User: The target is a STAS-like domain-containing protein from Nitrobacteraceae.

Target sequence: MVMEMRERIVVARTSGRADTAEQGSRLYDALCNALARRDVIVELDFQSITTATSSFANLAFVQLLTRWPLAELKHRLRVVNSTRQINEMIKSRLEREGNSGKAVA

Starting nanobody, numbered sequentially along the chain: QVQLVESGGGLVQAGGSLRLSCAASGSISSINSTGWYRQAPGKQRELVATILSGGRTVYADSVKGRFTISRDNAKNTVYLQMNSLKPEDTAVYYCRHFYVTADTARSYWGQGTQVTVSS

Computed backbone of the complex, before any changes:
Amino acid sequence: MVMEMRERIVVARTSGRADTAEQGSRLYDALCNALARRDVIVELDFQSITTATSSFANLAFVQLLTRWPLAELKHRLRVVNSTRQINEMIKSRLEREGNSGKAVA
Amino acid sequence: QVQLVESGGGLVQAGGSLRLSCAASGSISSINSTGWYRQAPGKQRELVATILSGGRTVYADSVKGRFTISRDNAKNTVYLQMNSLKPEDTAVYYCRHFYVTADTARSYWGQGTQVTVSS
């Protein structure tokens, strides 16, 4: 039996805030390090952060789609202690870009 | 802006091999991944294989062990080597190039190349 491992990333400690692309890149680097281990579930703790910009979401989360498929990210990333705005920003952008480019009716 | 041209498709007997190429031209972002997708008549487009920006490869279960994706950075070309082809591999194969900047995320798709595997 393979046991799932968990790693917690406190976003405020990693990026400071969720306002800029540079802050997103710092979170991206931490996420890449954690996700490099295939058996790890990453718990993203947004304590103390109430909003995230699209620039932050692009560089922290959408950029992960260049390295991991959407289905794997959905399984391996858990956002906790967040707000509805943060959840929708992350979810909508990941789903838009993870499913994009289809010309199917 | 990036243009993608797929080639290498055709008709092949079951058990045969084909090599698809996806050549990219134009301005290419520093962060990208390239993948192959396929769509059979009446079905949704599905991921076949992707080579991610870090070099990691991902394969659909149905093609693992038979297909190999690779990249030639000097030619801006990604290849899909398809071995042990089966009739169920028949589809239009599309190349996708994906990149992200602070302002945008974009997918570029080729026009597709037909692969037909006869029994």

Advisor: All structures and outcomes here are a structural model's predictions, likely but not verified by measurement.

User: What does A102->L do? The binder's A102, in CDR3, hydrogen-bonds through its backbone to target N58.

Advisor: Predicted affinity falls, and the starting design remains the running best. The variant has no reliable modelled placement on the target. Leucine may be too bulky where the loop's backbone comes this close.

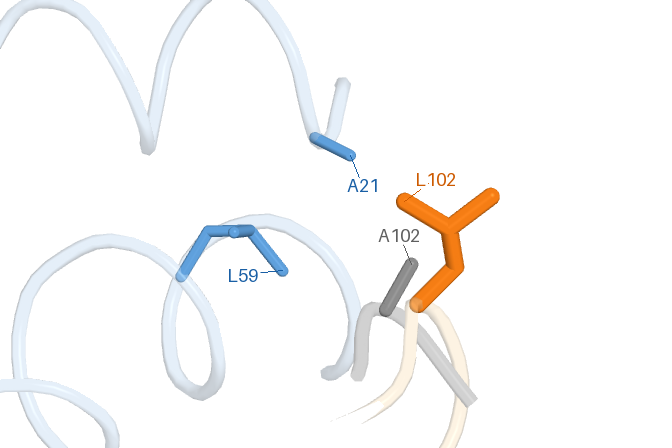
A102->L near target A21 and L59, with the old side chain gray, the new one orange and target residues blue. In every panel, a dashed line is a polar contact in that particular model; the discussion ignores those that don't recur across predictions.

User: How about F98->W? This CDR3 phenylalanine rests against target V62, L65, T66 and E97.

Advisor: It is a better predicted binder and becomes the running best. W98 keeps L65, T66 and E97, while binder A105 moves from E97 to target N58 and V62, and binder S107 gains a backbone hydrogen bond to E97. Binder V100 and T101 lose their contacts with N58. The larger ring probably fills this helical surface better and resettles the loop.

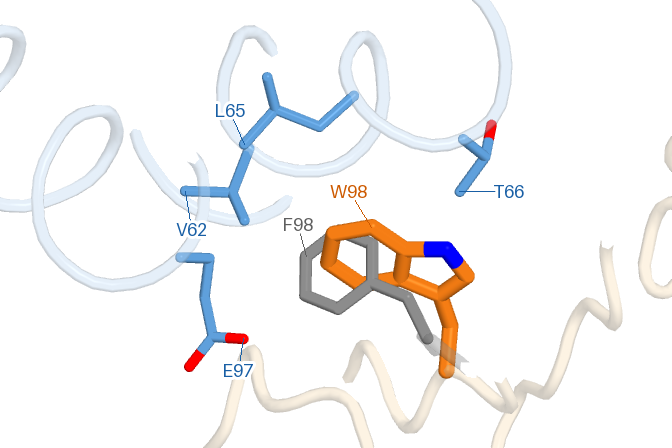
F98->W with target V62, L65, T66 and E97.

User: The binder's R96 hydrogen-bonds to target S100 and the backbone of target E97. What happens with R96->Y?

Advisor: Predicted affinity decreases sharply, and the model cannot place the binder with confidence. Tyrosine likely cannot replace arginine's flexible, positively charged hydrogen-bond donor beside the acidic E97.

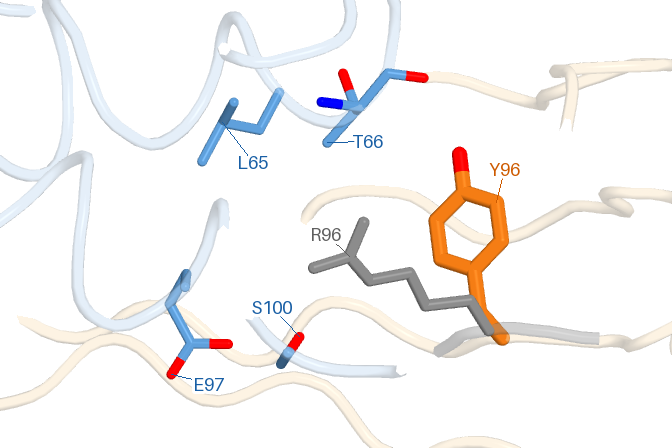
Binder R96->Y, overlaid on the earlier design's pose, with target L65, T66, E97 and S100.

User: And R96->Y/D103->N? Besides those arginine bonds, this involves binder D103, which only grazes target N58.

Advisor: The pair is far inferior by the score, again with no dependable pose. R96->Y alone is enough for a large drop, so D103->N offers no evident rescue, and its own effect is unknown.

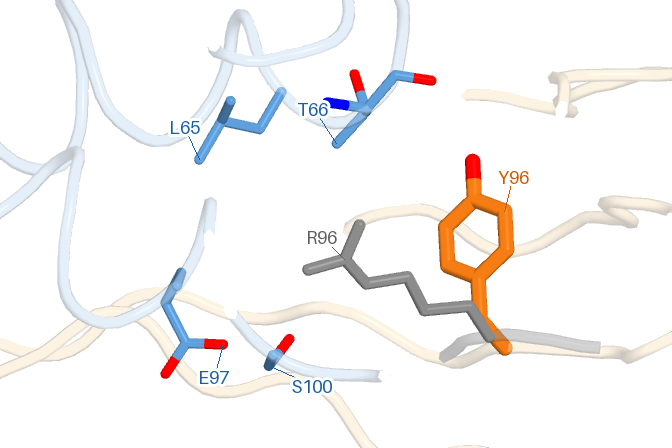
R96->Y from the paired variant, overlaid on the earlier design's pose, with target L65, T66, E97 and S100.

User: What about R106->N? The binder's R106 lies near the target's R96, another positive charge.

Advisor: The edit is expected to hurt. N106 only brushes target E97. Although the repulsion goes, a long positive side chain near that glutamate may be worth more than it costs.

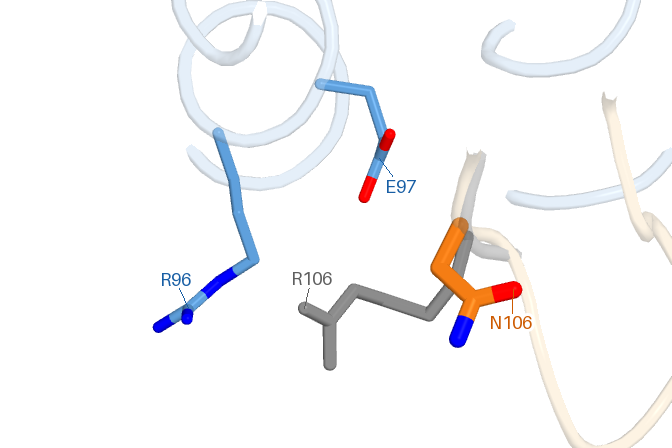
R106->N with target R96 and E97.

User: In CDR1, binder S33 makes only faint contact with target T66. How does S33->E fare?

Advisor: It is a much poorer predicted binder, whose position on the target is uncertain. A long, charged side chain probably cannot fit so close to T66.

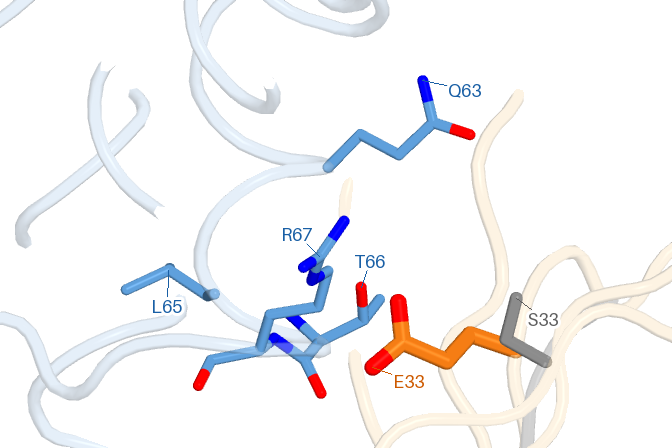
S33->E, overlaid on the earlier design's pose, with target Q63, L65, T66 and R67.

User: In the running best, binder V100 leans on target L59. What does V100->N do?

Advisor: Predicted affinity falls steeply, and no trustworthy pose emerges. A polar amide is likely a poor substitute for valine against the hydrophobic leucine.

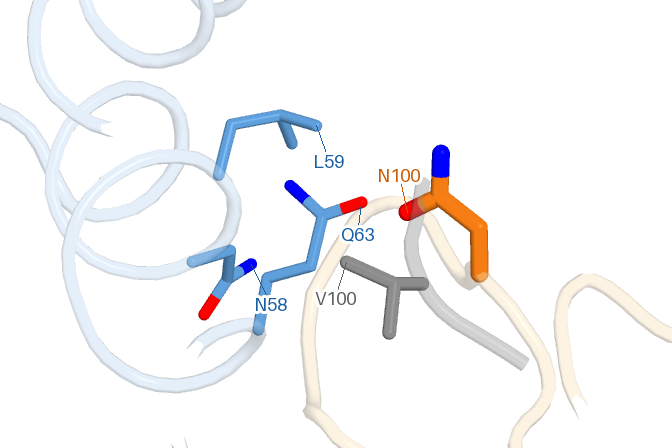
V100->N, overlaid on the earlier design's pose, with target N58, L59 and Q63.

User: What if binder S33, with its light touch on target T66, gets the edit S33->A?

Advisor: Predicted affinity rises greatly, making this the running best, with W98 retained. A33 sits against T66, and in CDR3, V100 regains its packing on target N58 and T101 its backbone hydrogen bond there. A methyl group probably fits this tight spot without the cost of burying a hydroxyl.

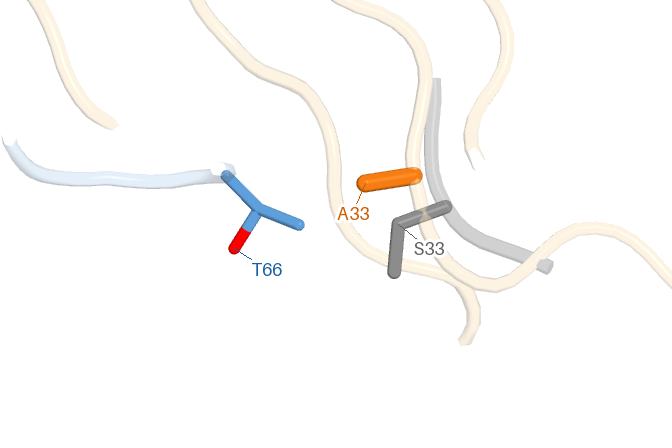
S33->A with target T66.

User: Binder W98 lies against target L65, T66 and E97. What does the reversal W98->F do now that A33 is present?

Advisor: By the score, it is far inferior. F98 touches the same residues, but the pose shifts. Binder T50 loses its hydrogen bond to the T66 backbone, and binder L47 and R56 move away from target R67. Instead, binder L52 and S53 engage T66, and binder Y37 meets target G101. Tryptophan's bulk seems to hold the whole nanobody in a more favorable orientation, so W98 stays.

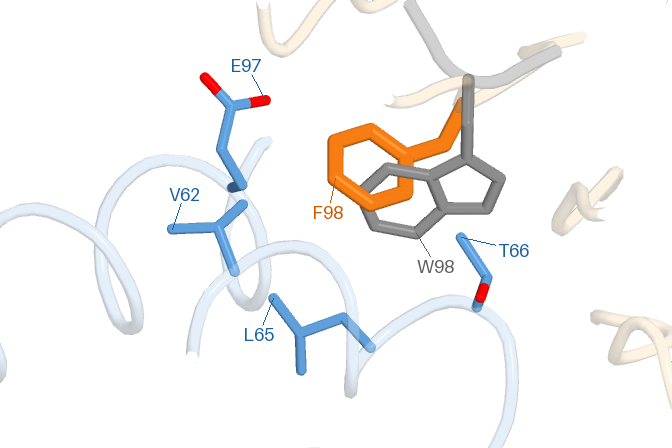
W98->F with target V62, L65, T66 and E97.

User: In CDR2, binder R56 sits close to the similarly charged target R67. What about R56->D?

Advisor: Predicted affinity is essentially unchanged, and the running best stands. D56 forms a salt bridge with R67, while binder L47 loses contact with that arginine. The changes may cancel, or the charge pairing may be too exposed to water to matter much.

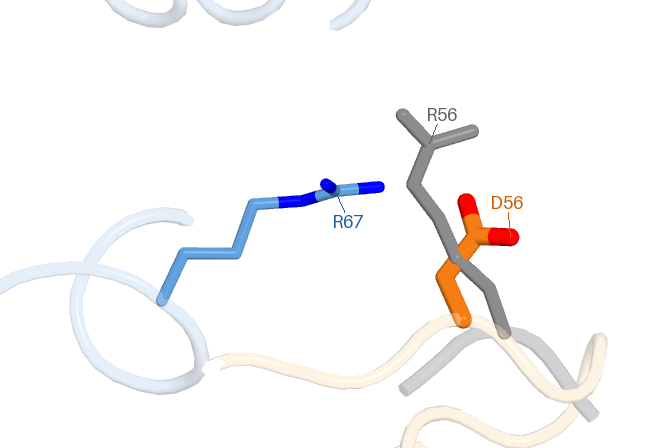
R56->D with target R67.

User: The binder's V58 packs against target R67. How does V58->S compare?

Advisor: This variant is a poorer predicted binder. S58 has no lasting target contact, binder L47 leaves R67, and binder W109 loses a hydrogen bond to target S100. Valine probably supplies a nonpolar surface for the arginine's hydrocarbon stem that serine cannot.

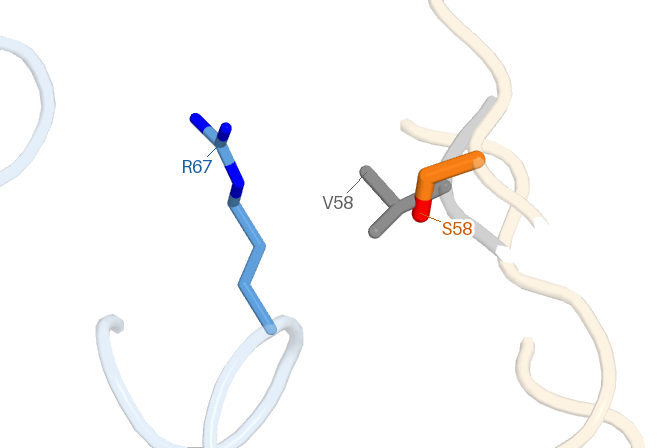
Binder V58->S with target R67.

User: Binder L52 also rests on target R67. What comes of L52->V?

Advisor: Predicted affinity decreases. V52 makes no consistent contact, and the loss is not offset by binder K64 moving away from the like-charged target R38. Valine is hydrophobic too, but apparently too short to reach R67.

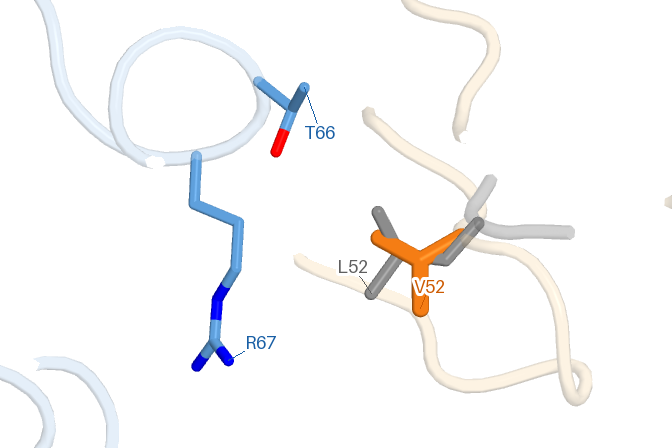
L52->V with target T66 and R67.

User: What does A33->G do, given that the binder's alanine sits against target T66?

Advisor: It is expected to hurt badly, and the model finds no convincing pose. Glycine removes the methyl contact and may loosen the backbone. Taken with serine and glutamate, this suggests the position needs a side chain that is small and nonpolar.

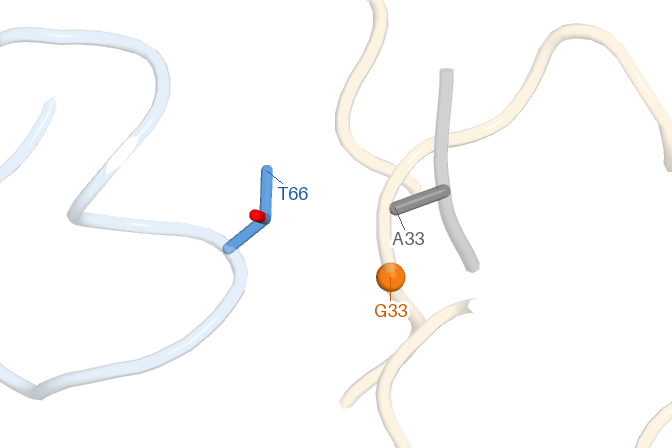
A33->G with target T66.

User: The backbone of binder A102 now hydrogen-bonds to target S55 and N58. What about A102->N?

Advisor: The variant is inferior by the score. N102 reaches target A21 and keeps the S55 bond, but both it and binder T101 lose their backbone bonds to N58. As with leucine, a larger side chain may push the loop off the helix.

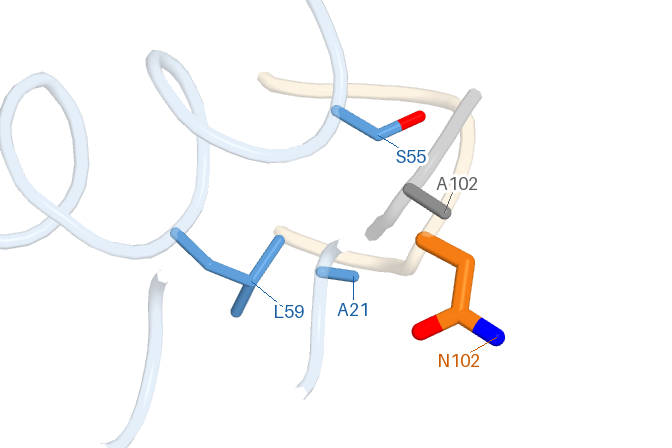
A102->N with target A21, S55 and L59.

User: Binder R56 still faces the positive charge of target R67. How does R56->Y fare?

Advisor: The score stays about level, so R56 is kept. Y56 hardly contacts R67. With positive, negative and aromatic side chains all faring alike, this position appears to contribute little.

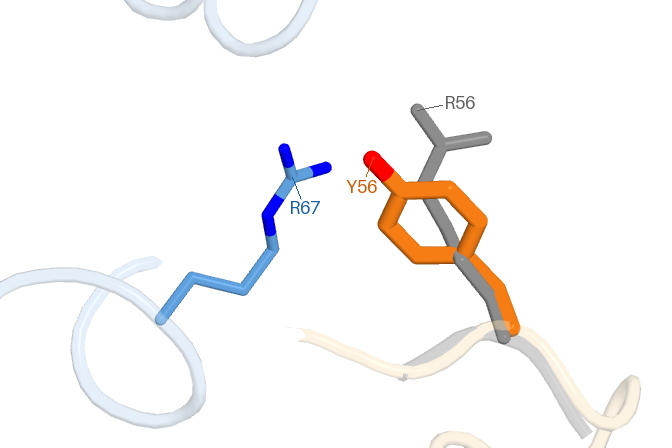
R56->Y with target R67.

User: What about V100->I/S107->G? Binder V100 currently touches target N58 and Q63, and binder S107 hydrogen-bonds to target E97 through both backbone and side chain.

Advisor: Predicted affinity increases, and this variant becomes the running best. I100 lies against target L59 and Q63, G107 keeps the backbone bond to E97, and binder R106 now packs against E97 too. Binder L47 loses its contact with target R67, and binder T101 its bond to N58. Isoleucine may add hydrophobic contact, and glycine may let the loop settle closer, but neither edit is tested alone, so the credit cannot be divided.

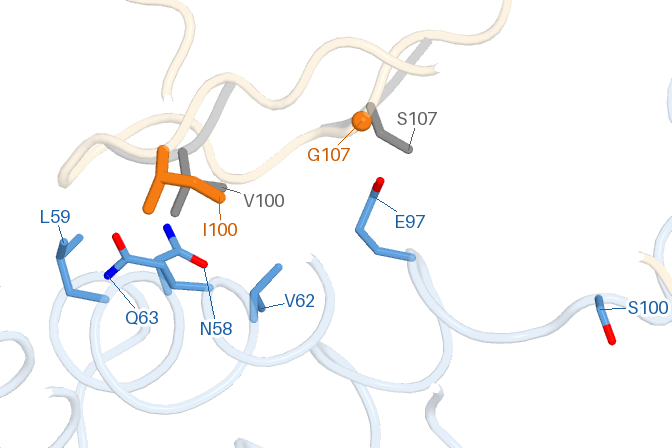
V100->I/S107->G with target N58, L59, V62, Q63, E97 and S100.

User: Which design is best overall, and what does this target want from a binder?

Advisor: The best carries S33->A/F98->W/V100->I/S107->G. It is a far better predicted binder than the start, and its interface is modelled with confidence.

Final sequence: QVQLVESGGGLVQAGGSLRLSCAASGSISSINATGWYRQAPGKQRELVATILSGGRTVYADSVKGRFTISRDNAKNTVYLQMNSLKPEDTAVYYCRHWYITADTARGYWGQGTQVTVSS

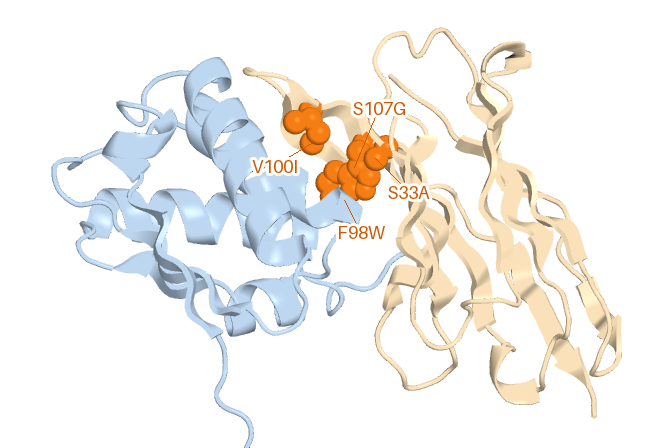
The whole final complex, with the target pale blue, the binder pale orange and side chains that differ from the start as orange spheres.

The predictions favor close nonpolar packing on the target's helical surface from N58 to R67. On the binder, that means alanine at 33 against T66, tryptophan at 98 across L65, T66 and E97, and a branched hydrophobic residue at 100 beside L59 and Q63. In CDR2, they favor leucine at 52 and valine at 58, near target R67.

Around that core, they favor arginines at binder 96 and 106, both of which form salt bridges with target E97 in the final design. Backbone hydrogen bonds also anchor CDR3: a small alanine at 102 bonds to target S55 and N58, and glycine at 107 bonds to E97, though glycine's own benefit is unresolved.

The edits to avoid, by these predictions, are polar residues or glycine at binder 33, a smaller ring at 98, a polar residue at 100, extra bulk at 102, trimming 52 or 58, and replacing the arginine at 96 or 106. Binder 56 tolerates varied chemistry, and even a new salt bridge there brings no clear predicted gain.